# An antibody Fv against a DUF7793 domain-containing protein

A helical methionine, surrounded by side chains from both antibody chains, marked the site on this target, a DUF7793 domain-containing protein from Flavobacteriales. Nearby lay a proline, an isoleucine and two phenylalanines, interspersed with asparagines and basic residues. All structures were modeled, so every effect on binding is a prediction rather than a measurement.

Target sequence: MIKRELYSASITFDSNQILLVTFKDKVDVDLVEMIKLVDVSLEIVNNTPFYLIVDARNILGNINHEARDYITKHEAYSKLNIAQAIIVNNMPIKILANFYIKFYAQPNPVRMFSDFEEGREWLMSQ

Starting Fv: VH: QVQLQQSGAELVRAGSSVKMSCKASGYISKDEFINWVKQRPGQGLEWIGYIDLGNGETSYNEKFKGKTTLTVDRSSSTAYMQLRSLTSEDAAVYFCARYIAYDPDDDDDEYESWGQGTTLTVSS VL: DIQMTQTTSSLSASLGDRVTISCRASQDIDKILNWYQQKPDGTVKLLIYYADNLQSGVPSRFSGSGSGTDYSLTISNLEHEDIATYFCQQLLRLPLTFGGGTKLEIK

Backbone model:
Amino acid sequence: MIKRELYSASITFDSNQILLVTFKDKVDVDLVEMIKLVDVSLEIVNNTPFYLIVDARNILGNINHEARDYITKHEAYSKLNIAQAIIVNNMPIKILANFYIKFYAQPNPVRMFSDFEEGREWLMSQ
Amino acid sequence: QVQLQQSGAELVRAGSSVKMSCKASGYISKDEFINWVKQRPGQGLEWIGYIDLGNGETSYNEKFKGKTTLTVDRSSSTAYMQLRSLTSEDAAVYFCARYIAYDPDDDDDEYESWGQGTTLTVSS
Amino acid sequence: DIQMTQTTSSLSASLGDRVTISCRASQDIDKILNWYQQKPDGTVKLLIYYADNLQSGVPSRFSGSGSGTDYSLTISNLEHEDIATYFCQQLLRLPLTFGGGTKLEIK
């Protein structure tokens, strides 16, 4: 298992090809931070296809419009990502995740969950 | 179409408590929230808090944290708001509003729906 | 807390007019803003979500625009049923907050 720590998130990649991004509390993600998140993620997966879990249960910040636009248009990232589970359990973050899923093209399956294990189980069935 | 039916108008003495309800018709997802909103006569809208219908977790506006308790009965799809130690400042119309999660497999774009409101009158 | 300001408290216009109602946030809210209609009987309905998306069943004469801190609701071809008070709301951060409302009257 490979682990990296960033300002906004902890990132791990395991032997099941699960890339786990766990966002830290009260941190806003702008374009500069999203570029770092993507670059570190691509480095640790090393051209290996991956299942993505985004754990946003503790986040009280925002992933802004520019950051969302950057990740959804990133070809190398999208090519390697098999499916994405987004873990959210509070209303403001669920609103943001709904907008992300609804208004940005999703080349691969994306679903929201309030429970981590339900999200992980769905993800592994993809 | 999801509809919210709120309990009827209340006339309650100052110093006592009241509990009002908000019943959702139709399907309730574990990923839905009921918000509560206060409107005093001739005034704007004030957010009280929300409750997660899936797990019962709450978030309150600090102004209402000692005044209100939000609960849910998942078996009846009914959310409740209790107001305690009533004063004339609590006389208002109270709305519930359901945040509806976007479902990518459903082309209906209903995002949020509101109950009809419950009028609370406080007597001295 | 994020404050939402609707500086125009009331507005009078004629049938068929085009009106614009403004809403300003005290900080950037990244288009995470809703518009609501409250009819004279007290009923409240969502019109616009995420600043510029029309809720299902809302007439196309309603539209929203804006970004950052400045947002607008536009109503074209005013009809009698549009007599209401219009509220904006930010949903980016708790506590959720509403603008003070703009009452629309038709001459």
């Amino acid at each position: 298992m490979i682990k990296r720590e960033l300002y906004s998130a902890s990132i791990t990649f395991d032997s099941n090809q699960i890339l786990l991004v766990t966002f830290k509390d009260k941190v806003d993600v702008d374009l500069v931070e999203m570029i770092k998140l993507v670059d570190v993620s691509l480095e640790i997966v090393n051209n290996t296809p991956f299942y993505l879990i985004v754990d946003a249960r503790n986040i009280l910040g925002n992933i802004n419009h520019e950051a969302r636009d950057y990740i959804t248009k990133h070809e190398a990232y999208s090519k390697l990502n098999i499916a994405q589970a987004i873990i959210v359990n509070n209303m403001p973050i669920k609103i943001l995740a709904n907008f992300y899923i609804k208004f940005y093209a999703q080349p691969n399956p994306v679903r929201m969950f309030s429970d981590f294990e339900e999200g992980r189980e769905w993800l592994m069935s993809q | 179409q999801v509809q919210l039916q709120q309990s009827g108008a209340e006339l309650v003495r100052a110093g006592s408590s009241v509990k009002m309800s908000c019943k959702a018709s139709g399907y309730i997802s574990k990923d839905e929230f009921i918000n509560w909103v206060k409107q005093r006569p001739g005034q704007g809208l004030e957010w009280i808090g929300y409750i997660d219908l899936g797990n019962g977790e709450t978030s309150y506006n600090e102004k209402f944290k000692g005044k209100t308790t939000l609960t849910v009965d998942r078996s009846s799809s009914t959310a409740y708001m209790q107001l305690r130690s009533l004063t004339s400042e609590d006389a208002a119309v109270y709305f519930c509003a359901r945040y509806i999660a976007y479902d990518p497999d459903d082309d209906d774009d209903e995002y949020e729906s509101w109950g009809q409101g419950t009028t609370l009158t406080v007597s001295s | 807390d994020i404050q939402m300001t609707q500086t125009t408290s009331s507005l009078s216009a004629s049938l068929g007019d085009r009106v614009t109602i403004s809403c300003r946030a005290s900080q950037d809210i990244d288009k995470i803003l809703n518009w609501y209609q409250q009819k004279p009987d007290g009923t409240v309905k969502l019109l616009i979500y995420y600043a510029d998306n029309l809720q299902s069943g809302v007439p196309s004469r309603f539209s929203g625009s804006g970004s950052g801190t400045d947002y607008s609701l536009t109503i074209s071809n005013l009809e009698h049923e549009d007599i209401a008070t219009y509220f904006c709301q930010q949903l980016l951060r708790l506590p959720l907050t509403f603008g003070g409302g703009t009452k629309l009257e038709i001459k």

HC and LC denote the binder's heavy and light chains, and residues without either label belong to the target. Numbering runs sequentially along each chain. Each variant was made from the template, the best design at that point, and compared with it.

In the starting model, HC Phe33, HC Asn35, HC Tyr50 and LC Leu96 gathered around Met91. LC Tyr49 and LC Tyr50 lay against Phe99 and Phe103, while LC Asp30 paired with Arg68.

## HC Tyr50Asp/Asp52Ala with LC Arg93Ser

With these substitutions, the Fv was predicted to be a looser partner for the target. HC Tyr50 had rested on Met91 and hydrogen-bonded to its backbone, whereas aspartate only grazed it. HC Ala52 lost a marginal contact with Asn89. LC Ser93 gave up the arginine's salt bridge to Asp28 and hydrogen bond to the Leu60 backbone, and merely brushed Pro92. The cost could not be assigned to any one change.

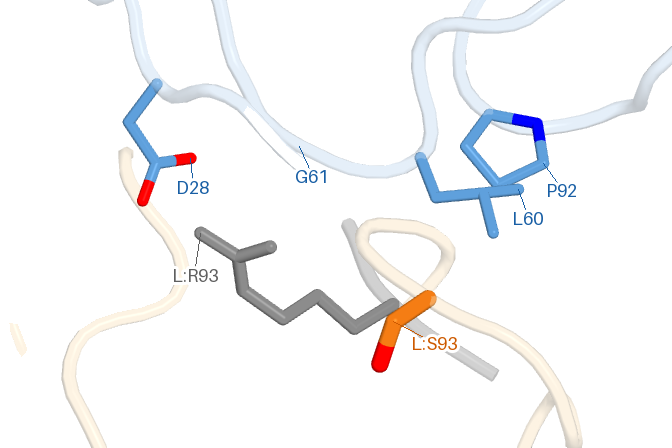
LC Arg93Ser, with the old side chain gray, the new one orange, and target residues Asp28, Leu60, Gly61 and Pro92 blue. Here and below, any dashes link polar atoms that lie close in one sampled model; the text counts only contacts that most of the models share.

## HC Tyr50Gln

Relative to the template, HC Tyr50Gln made the modeled interaction much weaker. Glutamine still touched Met91, but the backbone hydrogen bond disappeared, and HC Asn35 and LC Leu96 also lost their packing against the methionine. The aromatic ring probably helped shape the pocket in a way that a flexible amide could not.

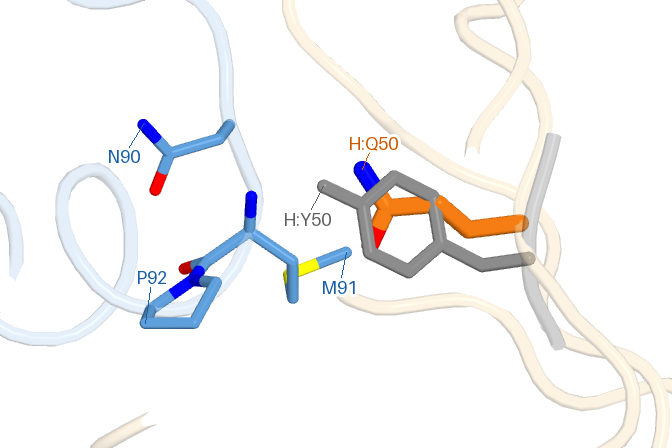
HC Tyr50Gln beside Asn90, Met91 and Pro92.

## LC Asp30Tyr/Tyr49Trp

This variant was classed as strongly affinity-lowering in the prediction. LC Asp30 had formed a salt bridge with Arg68 and hydrogen bonds with Asn62 and the His65 backbone. Tyrosine kept only the packing against Asn64. LC Trp49 retained contact with Lys102 but lost Phe99 and Phe103. Both polar and aromatic contacts had gone, and their contributions could not be separated.

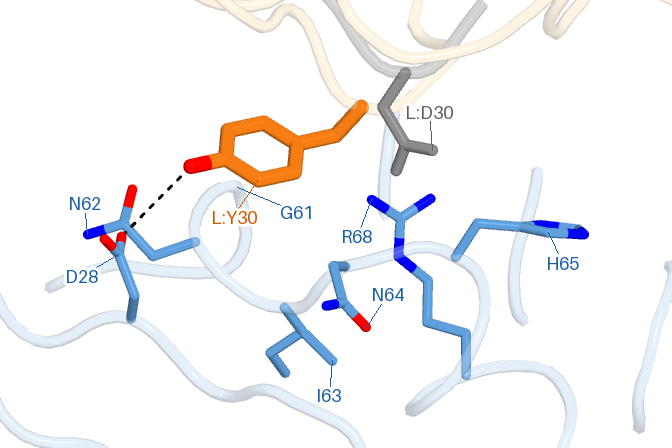
LC Asp30Tyr with Asn62, Asn64, His65 and Arg68.

## HC Phe33Tyr/Tyr102Ile/Glu112Met

Engineered into the template, these substitutions tightened predicted binding, and all three were carried forward. HC Tyr33 kept a ring against Met91 and Lys94, lost contact with Asn90 and added a hydrogen bond to Lys94. HC Ile102 only skimmed Asn98 and Lys102, where tyrosine had packed, and the backbone hydrogen bond to Asn98 was lost. HC position 112 made no steady contact before or after.

Elsewhere, LC Tyr50 exchanged its bond to Arg68 for packing against Ile95 and a hydrogen bond to that residue's backbone. The new HC Tyr33 hydroxyl was a plausible contributor to the gain, but it was never tested alone.

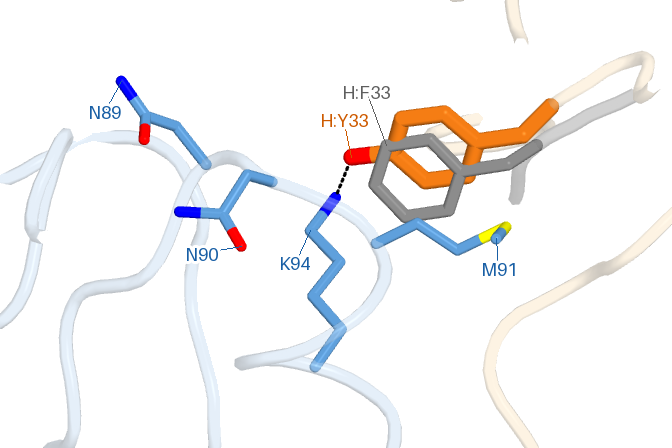
HC Phe33Tyr beside Asn89, Asn90, Met91 and Lys94.

## LC Leu96Gln

Against the template, LC Leu96Gln gave better computed binding and was retained. Leucine had been only at the fringe of Met91 in this template, and glutamine made similarly faint contact with Met91 and Ile95. The contacts did not explain the improvement.

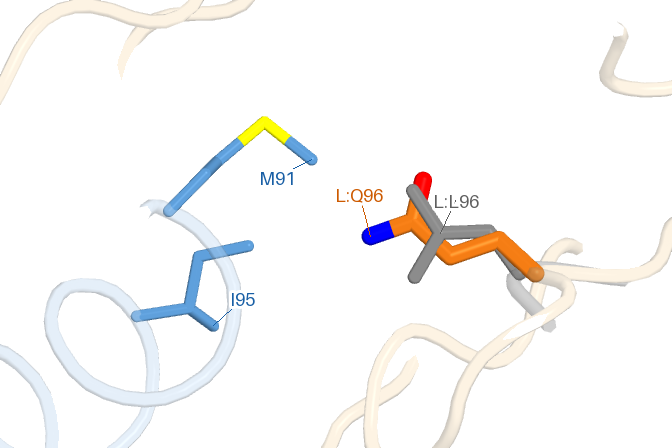
LC Leu96Gln near Met91 and Ile95.

## HC Tyr33Asn

With HC Tyr33Asn, the Fv became a far looser partner in the model. Tyrosine had spanned Asn90, Met91 and Lys94, whereas asparagine reached only Met91. LC Tyr50 also lost its hold on Ile95. New contacts, including a salt bridge from HC Asp52 to Lys94, did not compensate, suggesting that the broad face of the ring mattered.

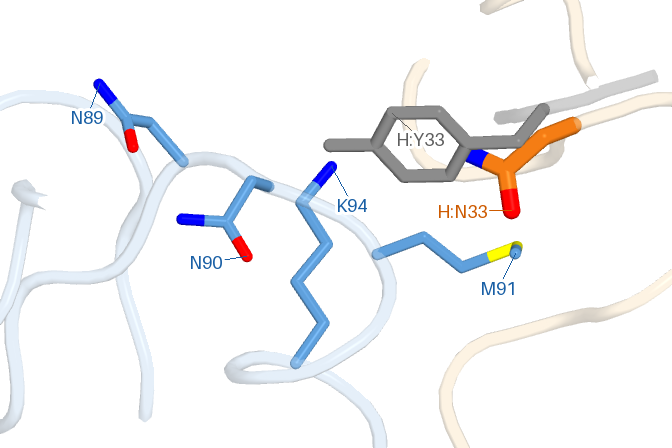
HC Tyr33Asn with Asn89, Asn90, Met91 and Lys94.

## LC Asp30Met

Relative to the template, LC Asp30Met weakened the predicted interaction. Methionine lay against Asn62 but reproduced neither the salt bridge to Arg68 nor the hydrogen bonds to Asn62 and the His65 backbone. This single substitution suggested that a compact carboxylate suited this polar patch better than a hydrophobic chain.

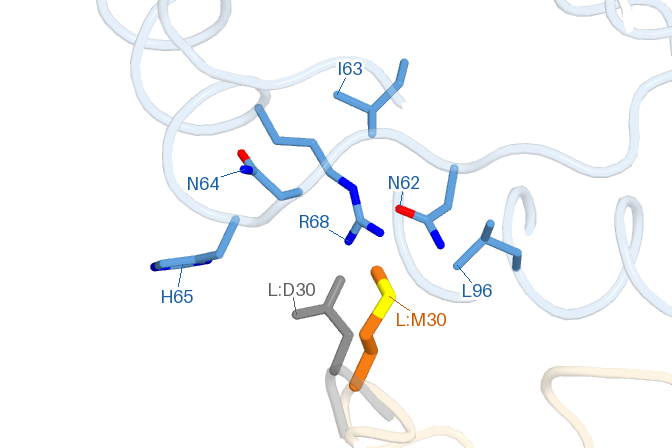
LC Asp30Met among Asn62, Asn64, His65 and Arg68.

## HC Tyr33Leu/Tyr50Gln/Ile102Leu

The prediction marked this variant as sharply affinity-lowering. HC Leu33 and HC Gln50 both still met Met91, but the former lost Asn90 and Lys94, and the latter lost Pro92. HC Leu102 gained packing and a backbone hydrogen bond with Asn98. Removing both rings from around Met91 probably outweighed that gain, consistent with the earlier single substitutions.

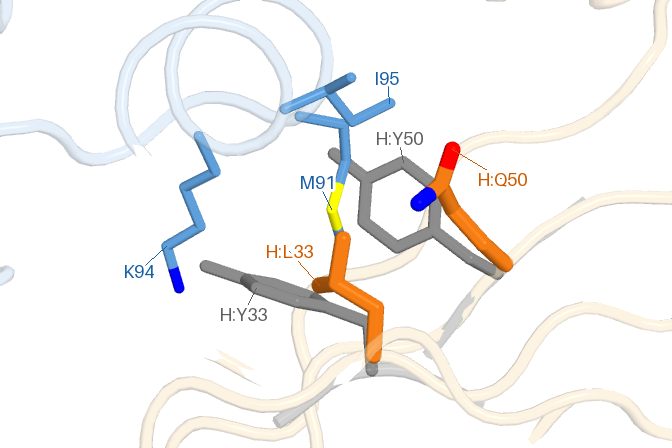
HC Tyr33Leu/Tyr50Gln near Met91, Lys94 and Ile95, with the old binder overlaid on the new pose.

## HC Tyr33Lys with LC Asp30Leu

Introduced into the template, this pair greatly loosened predicted binding. The complex could not be modeled reliably, so the new contacts were unknown. Chemically, the changes put a positive charge where a ring had faced Lys94 and removed the acidic partner of Arg68. Either might have been unfavorable.

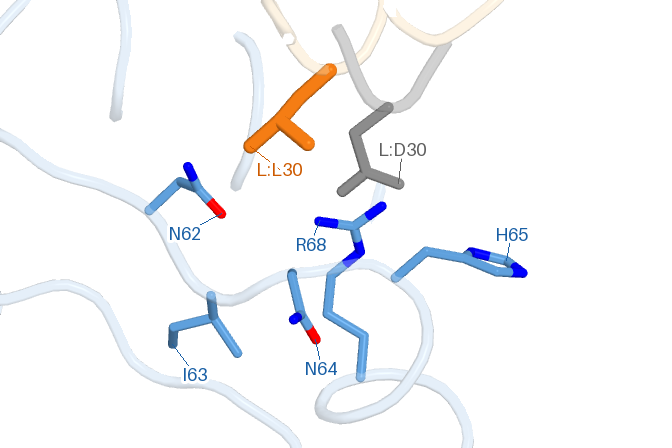
LC Asp30Leu with Asn62, Asn64, His65 and Arg68.

## HC Ile102Phe with LC Tyr49Thr

Compared with the template, this variant was computed to bind better, and it became the new template. HC Ile102 had rested against Lys102, while phenylalanine only brushed Asn98, Lys102 and Met112. LC Tyr49 had contacted Phe103, while threonine had no stable partner. HC Pro104 newly settled against Arg111, so the third HC binding loop may have shifted favorably, but the substituted residues' own contacts did not account for the gain.

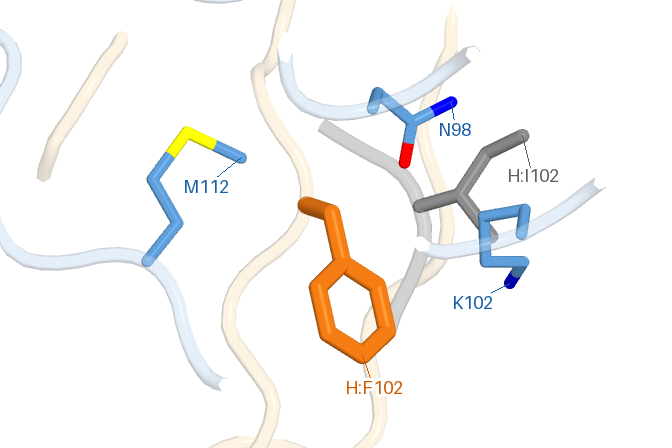
HC Ile102Phe near Asn98, Lys102 and Met112.

## HC Glu110Ser

With HC Glu110Ser, the Fv was predicted to be an essentially unchanged partner, and the template was kept. Glutamate had packed against Asn98 and hydrogen-bonded to it, whereas serine scarcely reached it. That bond apparently contributed little, as is common when water can replace a polar partner.

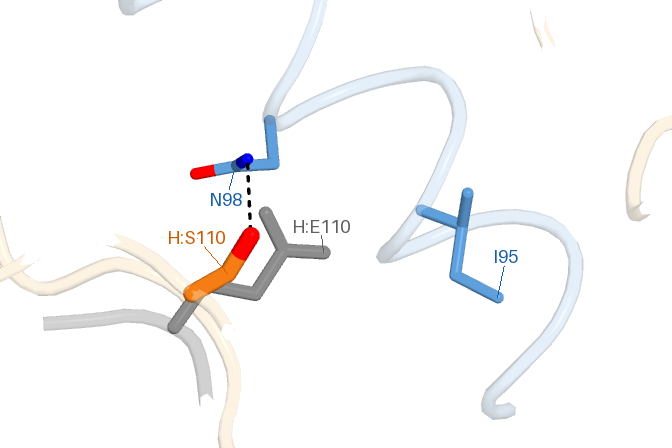
HC Glu110Ser beside Ile95 and Asn98.

## HC Tyr33Met with LC Tyr50Arg/Asn53Tyr

These substitutions made the modeled interaction much weaker than the template's. HC Met33 covered Asn90, Met91 and Lys94 but lacked the tyrosine's hydrogen bond to Lys94. LC Arg50 stayed against Phe99 and Phe103 while losing both the packing and the backbone bond at Ile95. LC Tyr53 kept Phe103 and added Lys102. The loss of either original tyrosine could have been responsible.

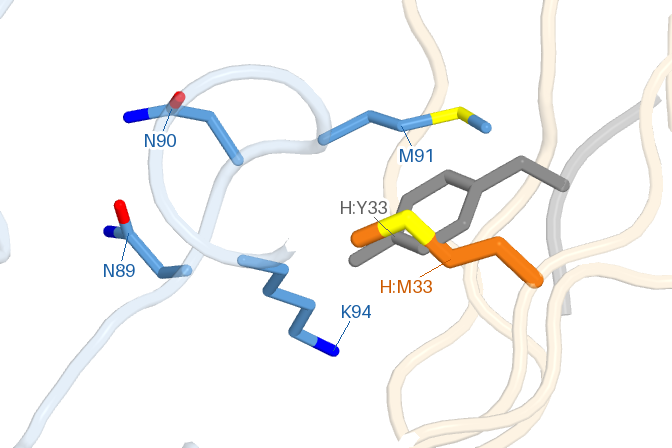
HC Tyr33Met with Asn89, Asn90, Met91 and Lys94.

## HC Tyr33Met/Tyr99Leu/Asp109Phe

This variant was predicted to be strongly affinity-lowering. HC Met33 extended its contacts to Asn89 and Asn90 but again lacked the bond to Lys94. HC Leu99 kept Met91 and Ile95 and added Lys94. HC Phe109 lost the aspartate's salt bridge to Lys102 and found no lasting contact. Wider packing apparently could not replace the lost tyrosine rings and polar bonds.

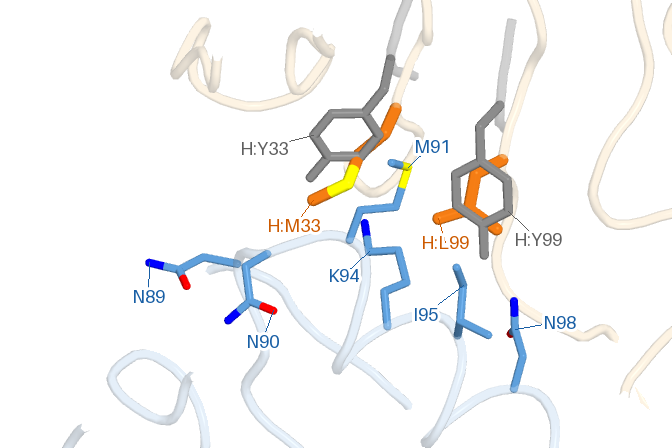
HC Tyr33Met/Tyr99Leu among Asn90, Met91, Lys94 and Ile95.

## HC Glu110Asn with LC Tyr50Arg

Engineered into the template, this pair greatly loosened computed binding. HC Asn110 lost contact with Asn98. LC Arg50 kept Phe99, lost Ile95 and Phe103, and brought its positive charge close to Lys102, whose salt bridge with HC Asp109 also disappeared. Because serine had been tolerated at HC position 110, the arginine was the likelier cause, although it was not tested alone.

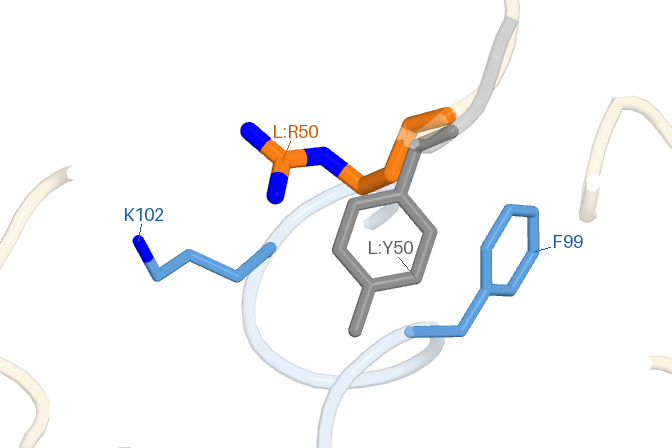
LC Tyr50Arg near Phe99 and Lys102, with the old binder overlaid on the new pose.

## The resulting design

The best design carried HC Phe33Tyr/Tyr102Phe/Glu112Met and LC Tyr49Thr/Leu96Gln. It was predicted to bind far better than the starting Fv, and its interface was modeled with confidence.

Final Fv: VH: QVQLQQSGAELVRAGSSVKMSCKASGYISKDEYINWVKQRPGQGLEWIGYIDLGNGETSYNEKFKGKTTLTVDRSSSTAYMQLRSLTSEDAAVYFCARYIAFDPDDDDDEYMSWGQGTTLTVSS VL: DIQMTQTTSSLSASLGDRVTISCRASQDIDKILNWYQQKPDGTVKLLITYADNLQSGVPSRFSGSGSGTDYSLTISNLEHEDIATYFCQQLLRLPQTFGGGTKLEIK

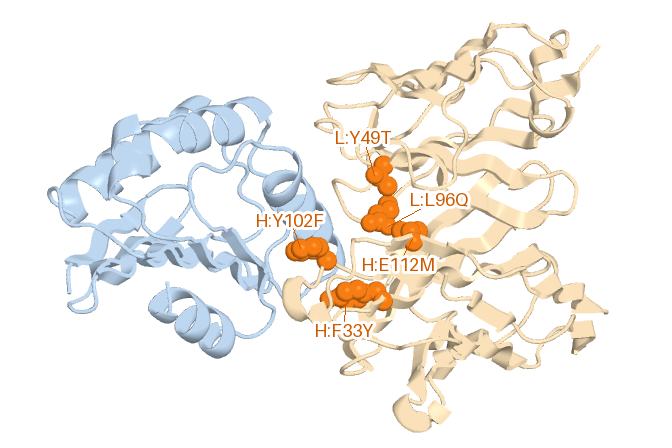
The final complex, with the target pale blue, the binder pale orange and the side chains that differ from the start as orange spheres.

## What the target asked of a binder

The predictions favored aromatic rings around Met91: tyrosine at HC position 33, reaching Lys94, and at HC position 50, reaching Pro92. They also favored aspartate at LC position 30, facing Asn62, His65 and Arg68. Single substitutions supported the importance of all three positions.

Evidence from combined substitutions pointed, less firmly, to keeping LC Tyr50 across Ile95, Phe99 and Phe103, HC Tyr99 against Met91 and Ile95, and the charge pairs of HC Asp109 with Lys102 and LC Arg93 with Asp28. HC positions 102, 110 and 112 and LC positions 49 and 96 offered more latitude.

The changes to avoid, according to the models, were nonaromatic replacements for the rings around Met91, uncharged residues opposite Arg68 and, probably, added positive charge near Lys94 or Lys102.